The target was 3-hydroxyacyl-ACP dehydratase from an unclassified Sulfurovum.

Target sequence: MKHLTKGLYTVRVIDESSWEVRLTDETHPIFKAHFESNPLLPAFLQIDILGELLGKNLQKISRSKFKLPILPNDLVLYRVVKKVDSDYSVKIFKDGKVASEIKVVYA

Starting nanobody (both chains numbered sequentially): QVQLVESGGGLVQVGGSLRLSCVVSGSISSIVRIGWYRQAPGKRREMVADINIIGDTDYAGSVKGRFTISRDNAKKTSYLQMNNVKPEDTGVYYCRLYNGGLYWGQGTQVTVSS

The predicted pose of the binder on its target:
Amino acid sequence: MKHLTKGLYTVRVIDESSWEVRLTDETHPIFKAHFESNPLLPAFLQIDILGELLGKNLQKISRSKFKLPILPNDLVLYRVVKKVDSDYSVKIFKDGKVASEIKVVYA
Amino acid sequence: QVQLVESGGGLVQVGGSLRLSCVVSGSISSIVRIGWYRQAPGKRREMVADINIIGDTDYAGSVKGRFTISRDNAKKTSYLQMNNVKPEDTGVYYCRLYNGGLYWGQGTQVTVSS
């Protein structure tokens, strides 16, 4: 899983709870493997990217809504709130609109 | 090009304190995760402390309660505050940066004497 994200994105930290994630172009294996004509970022990789940024392993997905597709070259904003008990509330924005809403547990 | 430079190592008496610094320089805009590893002679390099993108910390069991990792994003610097040091804390301390890839510093020697 972690090697699947090699070269997939870059990150710019805005503050302690917000980060911009820039997806690479459509030539990346993740985009080529699924979609020659309609590449998108698989939903589970949105969560795996966050785990890599946190340096933690996914334990549980309590809730998820994926509203907008994330595409090659997209710039998305991760907004993350850490709750008690290692719960995280995550919203991912694309062009100011909510693309994903996720509640997860990492360890 | 990314470079990590550790400083603050040296000789410290058992029970004493020492503060290590790691300054990150080069073509990098943000620190994602940064941590400290150590290697004693004849042993494998082991994790000591890590601090992630949201400021969460993780510690090896042997240093928990005695060592504190912190970061200053504006200065692109990590600190390791070592308190109540023990002989087993002796070793070369390395800074490690994760930012899409892994980067290591050259290390700084910490020697705990009785």
């Amino acid at each position: 899983m972690k090697h699947l994200t090699k070269g997939l994105y870059t990150v710019r930290v805005i503050d302690e709870s917000s980060w911009e994630v820039r997806l690479t172009d459509e030539t990346h294996p993740i985009f080529k493997a699924h979609f020659e004509s309609n590449p998108l970022l698989p939903a589970f990789l949105q969560i795996d990217i966050l785990g890599e940024l946190l340096g933690k392993n996914l334990q549980k997905i309590s809730r998820s809504k994926f509203k907008l597709p994330i595409l090659p070259n997209d710039l998305v904003l991760y907004r993350v709130v850490k709750k008690v008990d290692s719960d995280y509330s995550v919203k991912i924005f694309k062009d100011g609109k909510v693309a994903s809403e996720i509640k997860v547990v990492y360890a | 090009q990314v470079q990590l430079v550790e400083s603050g190592g040296g000789l410290v008496q058992v029970g004493g304190s020492l503060r290590l610094s790691c300054v990150v320089s080069g073509s990098i805009s943000s620190i994602v995760r940064i941590g400290w590893y150590r290697q004693a002679p004849g042993k494998r390099r082991e994790m000591v402390a890590d601090i992630n993108i949201i400021g969460d910390t993780d510690y090896a069991g042997s240093v928990k309660g005695r060592f504190t990792i912190s970061r200053d994003n504006a200065k692109k610097t990590s600190y390791l505050q070592m308190n109540n040091v023990k002989p087993e804390d002796t070793g070369v301390y390395y800074c490690r940066l994760y930012n899409g890839g892994l980067y290591w510093g050259q290390g700084t020697q910490v020697t705990v004497s009785s």

Every structure and binding outcome here was predicted by computer, not measured.

## Round 1

The Ser29→Gly + Ile53→Leu + Asp56→Ser variant was predicted to bind far worse than the starting design, which remained the template (the best design so far). In CDR2, Ile53 had nestled against target Val13, Trp19, Leu53 and Leu54, while Asp56 salt-bridged target Lys82 and hydrogen-bonded to Tyr88. CDR1's Ser29 only grazed target Val11. The variant could not be placed reliably. Losing the acid was one plausible cause among the three swaps.

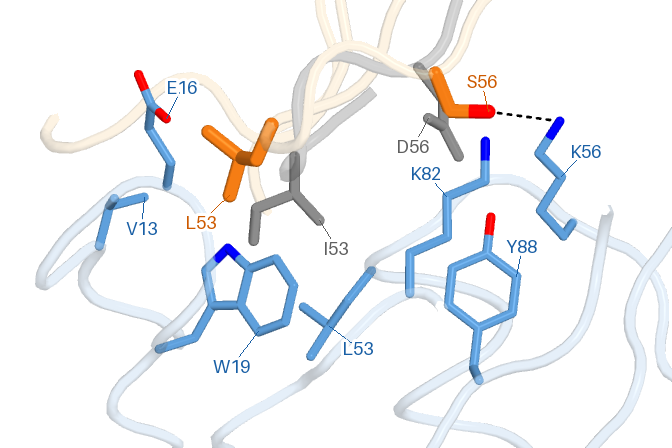
Ile53→Leu and Asp56→Ser near target Trp19, Lys82 and Tyr88, with old side chains gray, new ones orange and target residues blue. Here and below, any dashes link polar atoms that lie close in one sampled model; a bond that most other predictions lack is treated as absent in the text.

## Round 2

Arg33→Ser + Asn52→Ile seemed to leave predicted affinity much lower. Binder Arg33 (CDR1) and Asn52 (CDR2) had hydrogen-bonded to the backbone of target helix residues Glu52 and Leu54, respectively. No dependable complex emerged, perhaps because serine was too short and isoleucine's side chain cannot hydrogen-bond.

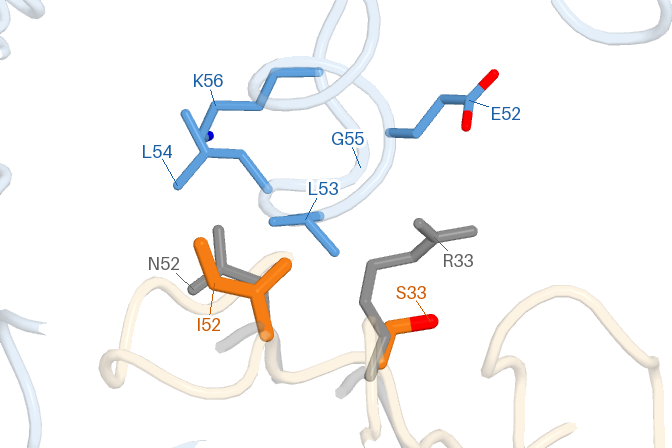
Arg33→Ser and Asn52→Ile overlaid on the template's pose, near target Glu52 and Leu54.

## Round 3

Given Val32→Ile + Arg33→Asn + Tyr98→Trp, the binder was expected to bind far worse. Val32 had rested against target Leu53, and CDR3's Tyr98 had brushed target Tyr9 and Glu52. The new binding mode was unresolved. Shortening Arg33 was again a suspect, though not tested alone.

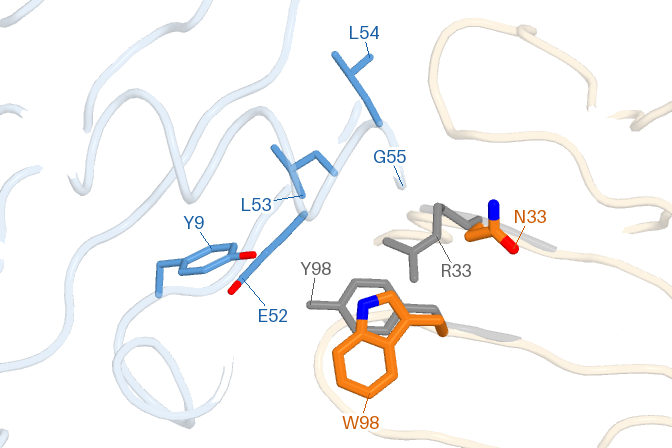
Arg33→Asn and Tyr98→Trp overlaid on the template's pose, near target Tyr9 and Glu52.

## Round 4

Introducing Ile31→Leu + Tyr98→Trp increased predicted affinity, and this became the template. CDR1's position 31 went from grazing target Val13 to having no consistent contact, while the larger Trp98 ring settled against target Glu52. That added surface may have helped, though neither swap was isolated. Tryptophan was evidently tolerated, pointing to positions 32 or 33 in round 3.

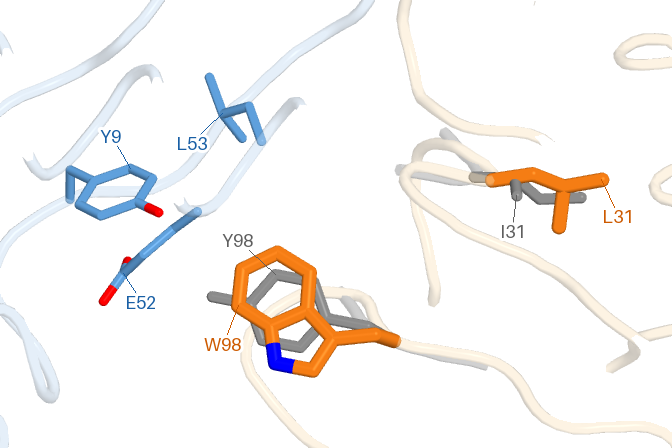
Ile31→Leu and Tyr98→Trp, with target Tyr9, Glu52 and Leu53.

## Round 5

With Val32→Ala + Asp56→Glu + Trp98→Tyr, predicted engagement was enhanced, and all three swaps were carried forward. The smaller Ala32 lay against target Val11 instead of Leu53. Glu56 kept the links Asp56 had by then, salt bridges to target Lys56 and Lys82 and a hydrogen bond to Tyr88. Restored Tyr98 both touched and hydrogen-bonded to target Glu52.

Elsewhere, binder Asn99 gained contact and a backbone hydrogen bond with target Val11. Binder Ile53 let go of target Leu54 but formed a backbone-to-backbone hydrogen bond with target Leu53. The loops appeared to have reseated, with no single swap clearly responsible.

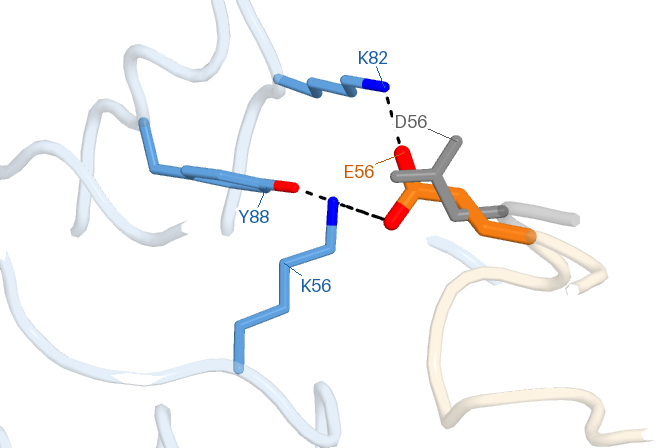
Asp56→Glu, with target Lys56, Lys82 and Tyr88.

## Round 6

The Ser30→Gln + Ile53→Leu + Glu56→Ile variant was predicted to bind much more weakly, and had no trustworthy placement. CDR1's Ser30 had touched target Arg12 and hydrogen-bonded to the Val13 backbone, while Ile53 sat against target Trp19. Isoleucine at 56 could not pair with the target's lysines, a likely cost, although the other swaps may have contributed.

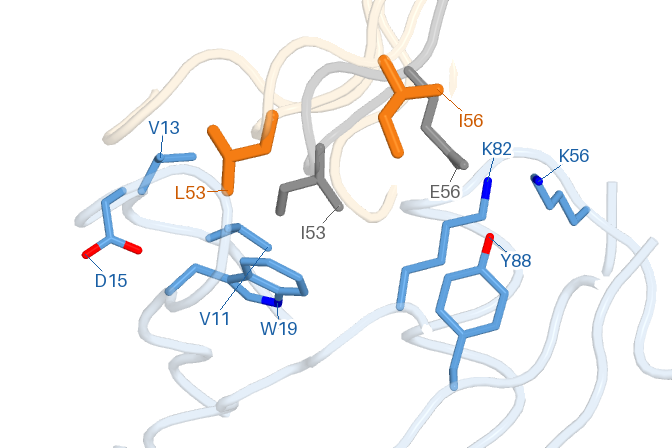
Ile53→Leu and Glu56→Ile overlaid on the template's pose, near target Trp19, Lys56 and Lys82.

## Round 7

Arg33→Phe appeared to leave predicted affinity far lower. Arginine had lain along target Leu53 and Gly55 while hydrogen-bonding to the Glu52 backbone. Phenylalanine offered bulk without a side-chain donor, and the model found no convincing complex. Together with the serine and asparagine variants, this suggested the position needed both reach and a polar tip.

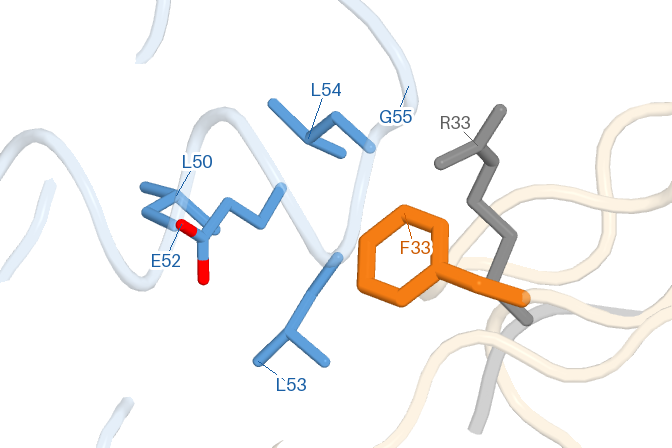
Arg33→Phe overlaid on the template's pose, near target Glu52, Leu53 and Gly55.

## Round 8

Given Ser30→Asp, the binder was expected to bind better, making this the new template. Aspartate kept the hydrogen bond to the target's Val13 backbone and the contact with Arg12. Binder residues 30 and 53 stopped leaning on Val13, while binder Ile28 reached target Thr10. A negative charge beside Arg12 may have helped, though no salt bridge was modelled.

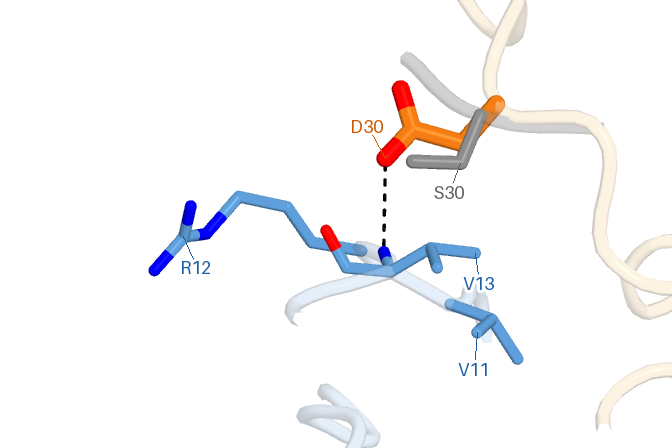
Ser30→Asp, with target Val11, Arg12 and Val13.

## Round 9

Introducing Asn52→Tyr + Ile53→Leu sharply decreased predicted affinity and left the pose uncertain. Asn52 had hydrogen-bonded to the target's Leu54 backbone, next to Ile53's hold on target Trp19 and Leu53. A bulky ring may have crowded that spot, or leucine's different branching may have fitted poorly.

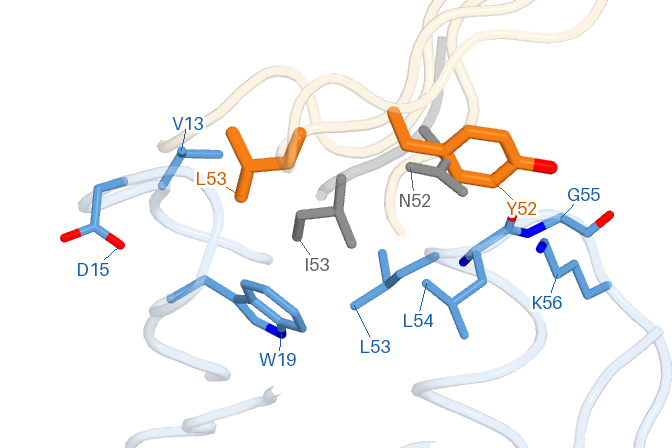
Asn52→Tyr and Ile53→Leu overlaid on the template's pose, near target Trp19, Leu53 and Leu54.

## Round 10

With Tyr98→Leu, predicted engagement was severely impaired. Tyrosine had been hydrogen-bonding to target Tyr9 and Glu52 and resting on the latter. The leucine variant could not be positioned reliably. Since tryptophan had been tolerated earlier, the site seemed to favor an aromatic ring with a polar group.

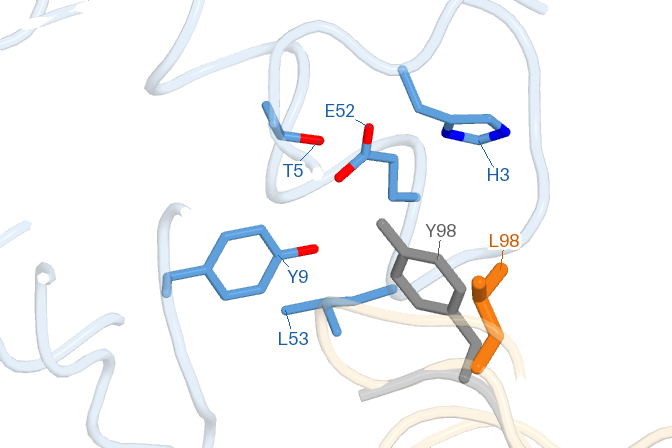
Tyr98→Leu overlaid on the template's pose, near target Tyr9 and Glu52.

## Round 11

The Asp30→Gly variant was predicted to bind worse. Glycine lost aspartate's hold on target Arg12 and the Val13 backbone, and binder Ile28 left target Thr10. Binder Ser29 stepped in, touching target Arg12 and hydrogen-bonding to the Val11 backbone, and binder Ile53 regained target Val13. Those contacts may have cushioned the loss.

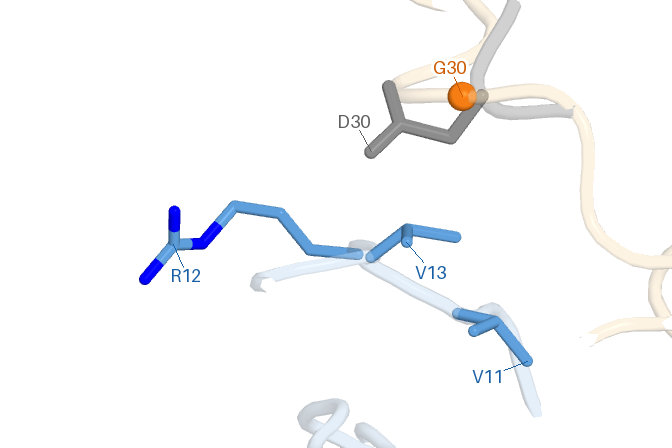
Asp30→Gly, with target Val11, Arg12 and Val13.

## Round 12

Leu31→Tyr + Ile54→His seemed to leave predicted affinity much lower, with no clear binding mode. Leu31 had only skimmed target Val13, whereas CDR2's Ile54 had fitted against target Trp19, Leu54 and Lys82. Polar histidine may have suited that largely greasy patch poorly, though crowding by tyrosine was also possible.

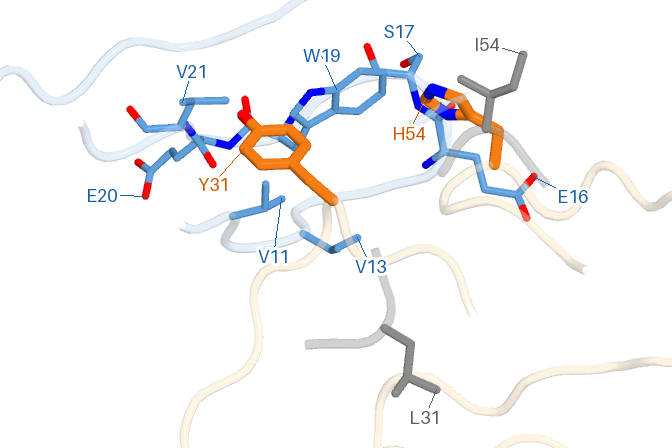
Leu31→Tyr and Ile54→His overlaid on the template's pose, near target Val13 and Trp19.

## Round 13

Given Asp30→Tyr + Ile54→Val + Gly55→His, the binder was expected to bind far worse. The swaps removed the acid beside target Arg12, shortened the side chain against target Trp19, and added bulk where CDR2 passed target Glu16. Without a credible pose, their effects could not be separated.

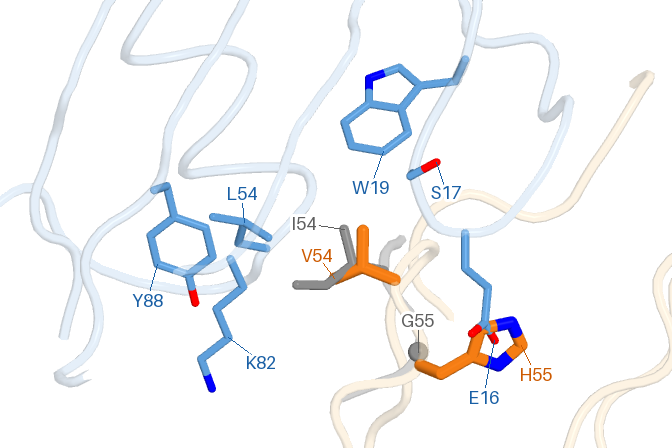
Ile54→Val and Gly55→His overlaid on the template's pose, near target Glu16, Trp19 and Leu54.

## Round 14

Introducing Asp30→Asn greatly decreased predicted affinity. Despite its similar shape, neutral asparagine lost the Arg12 contact and the Val13 backbone hydrogen bond, merely resting on target Val13. Binder Ile53 regained Val13, but binder Ile28 and Ile54 lost target Thr10 and Lys82, respectively. This supported a role for aspartate's charge and hydrogen bonding, though the contacts did not fully explain why asparagine fared worse than glycine.

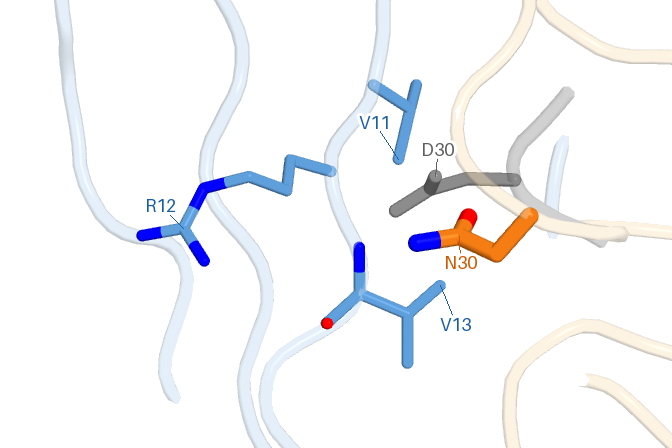
Asp30→Asn, with target Val11, Arg12 and Val13.

## Round 15

With Asp30→Thr + Ile53→Pro, predicted engagement was heavily impaired, and the nanobody adopted a different pose. Thr30 made no lasting contact, and Pro53 met target Ile30 and Phe44 instead of Trp19 and Leu53. Proline restricts the backbone and lacks an amide hydrogen, so it may have disrupted Ile53's backbone pairing, on top of the loss of Asp30.

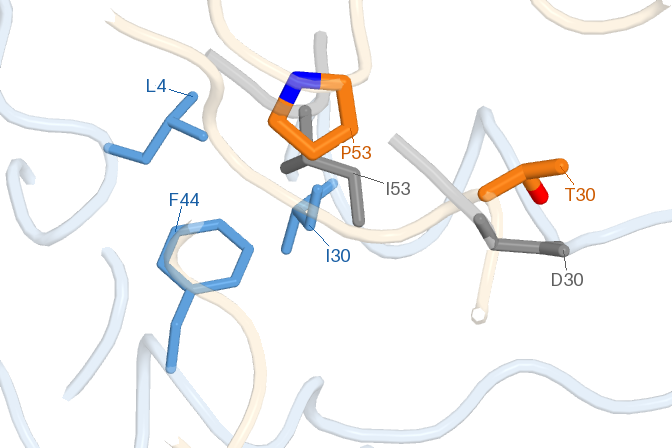
Asp30→Thr and Ile53→Pro, with the old binder overlaid on the new pose and target Leu4, Ile30 and Phe44 drawn.

## Round 16

The Ile53→Met + Glu56→Ile + Gly100→His variant was predicted to bind far worse, and its placement was unreliable. It changed the side chain against target Trp19 and removed the acid serving target Lys56 and Lys82. It also added bulk where CDR3's Gly100 had hydrogen-bonded backbone to backbone with target Gly7. Any of these could have hurt.

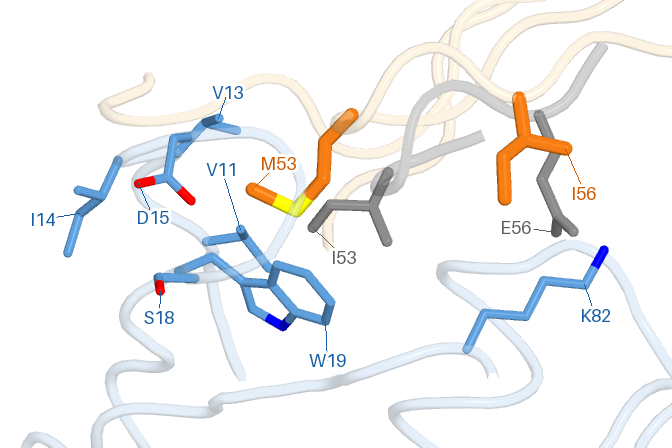
Ile53→Met and Glu56→Ile overlaid on the template's pose, near target Val13, Trp19 and Lys82.

## What the predictions favored

The best design was the round 8 template, carrying Ser30→Asp + Ile31→Leu + Val32→Ala + Asp56→Glu. It was predicted to bind far better than the start, through a confidently modelled interface.

Final sequence: QVQLVESGGGLVQVGGSLRLSCVVSGSISDLARIGWYRQAPGKRREMVADINIIGETDYAGSVKGRFTISRDNAKKTSYLQMNNVKPEDTGVYYCRLYNGGLYWGQGTQVTVSS

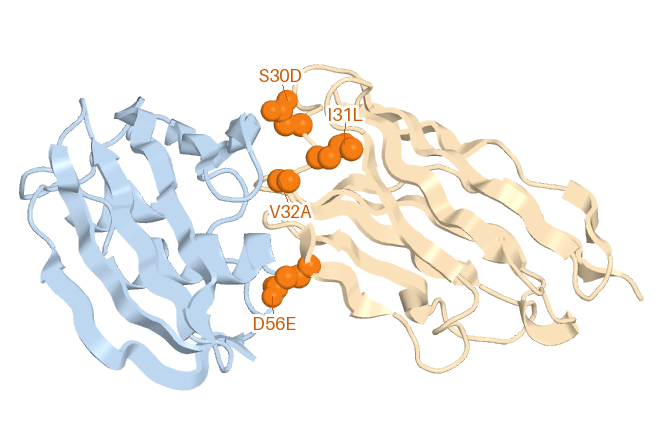
The final complex, with the target pale blue, the binder pale orange and side chains differing from the start as orange spheres.

Single swaps gave the clearest preferences. The predictions favored aspartate at binder position 30, beside target Arg12 and Val13, and a long hydrogen-bond donor, arginine, at 33 for the target's Glu52 backbone. At 98 they favored a polar aromatic, tyrosine in the best design, facing target Tyr9 and Glu52.

Combined swaps suggested keeping Asn52 for the target's Leu54 backbone, isoleucines at 53 and 54 against target Trp19 and the helix leucines, and an acid at 56 for target Lys56 and Lys82. Small Ala32 and Asn99 met target Val11, Gly100 paired with target Gly7, and framework Arg71 salt-bridged target Glu16, though none was tested alone.

The predictions argued against glycine or asparagine at binder position 30, phenylalanine at 33 and leucine at 98. More tentatively, they discouraged removing the charge at 56 or altering residues 52 to 54, since every variant that did so, even conservatively, fared far worse.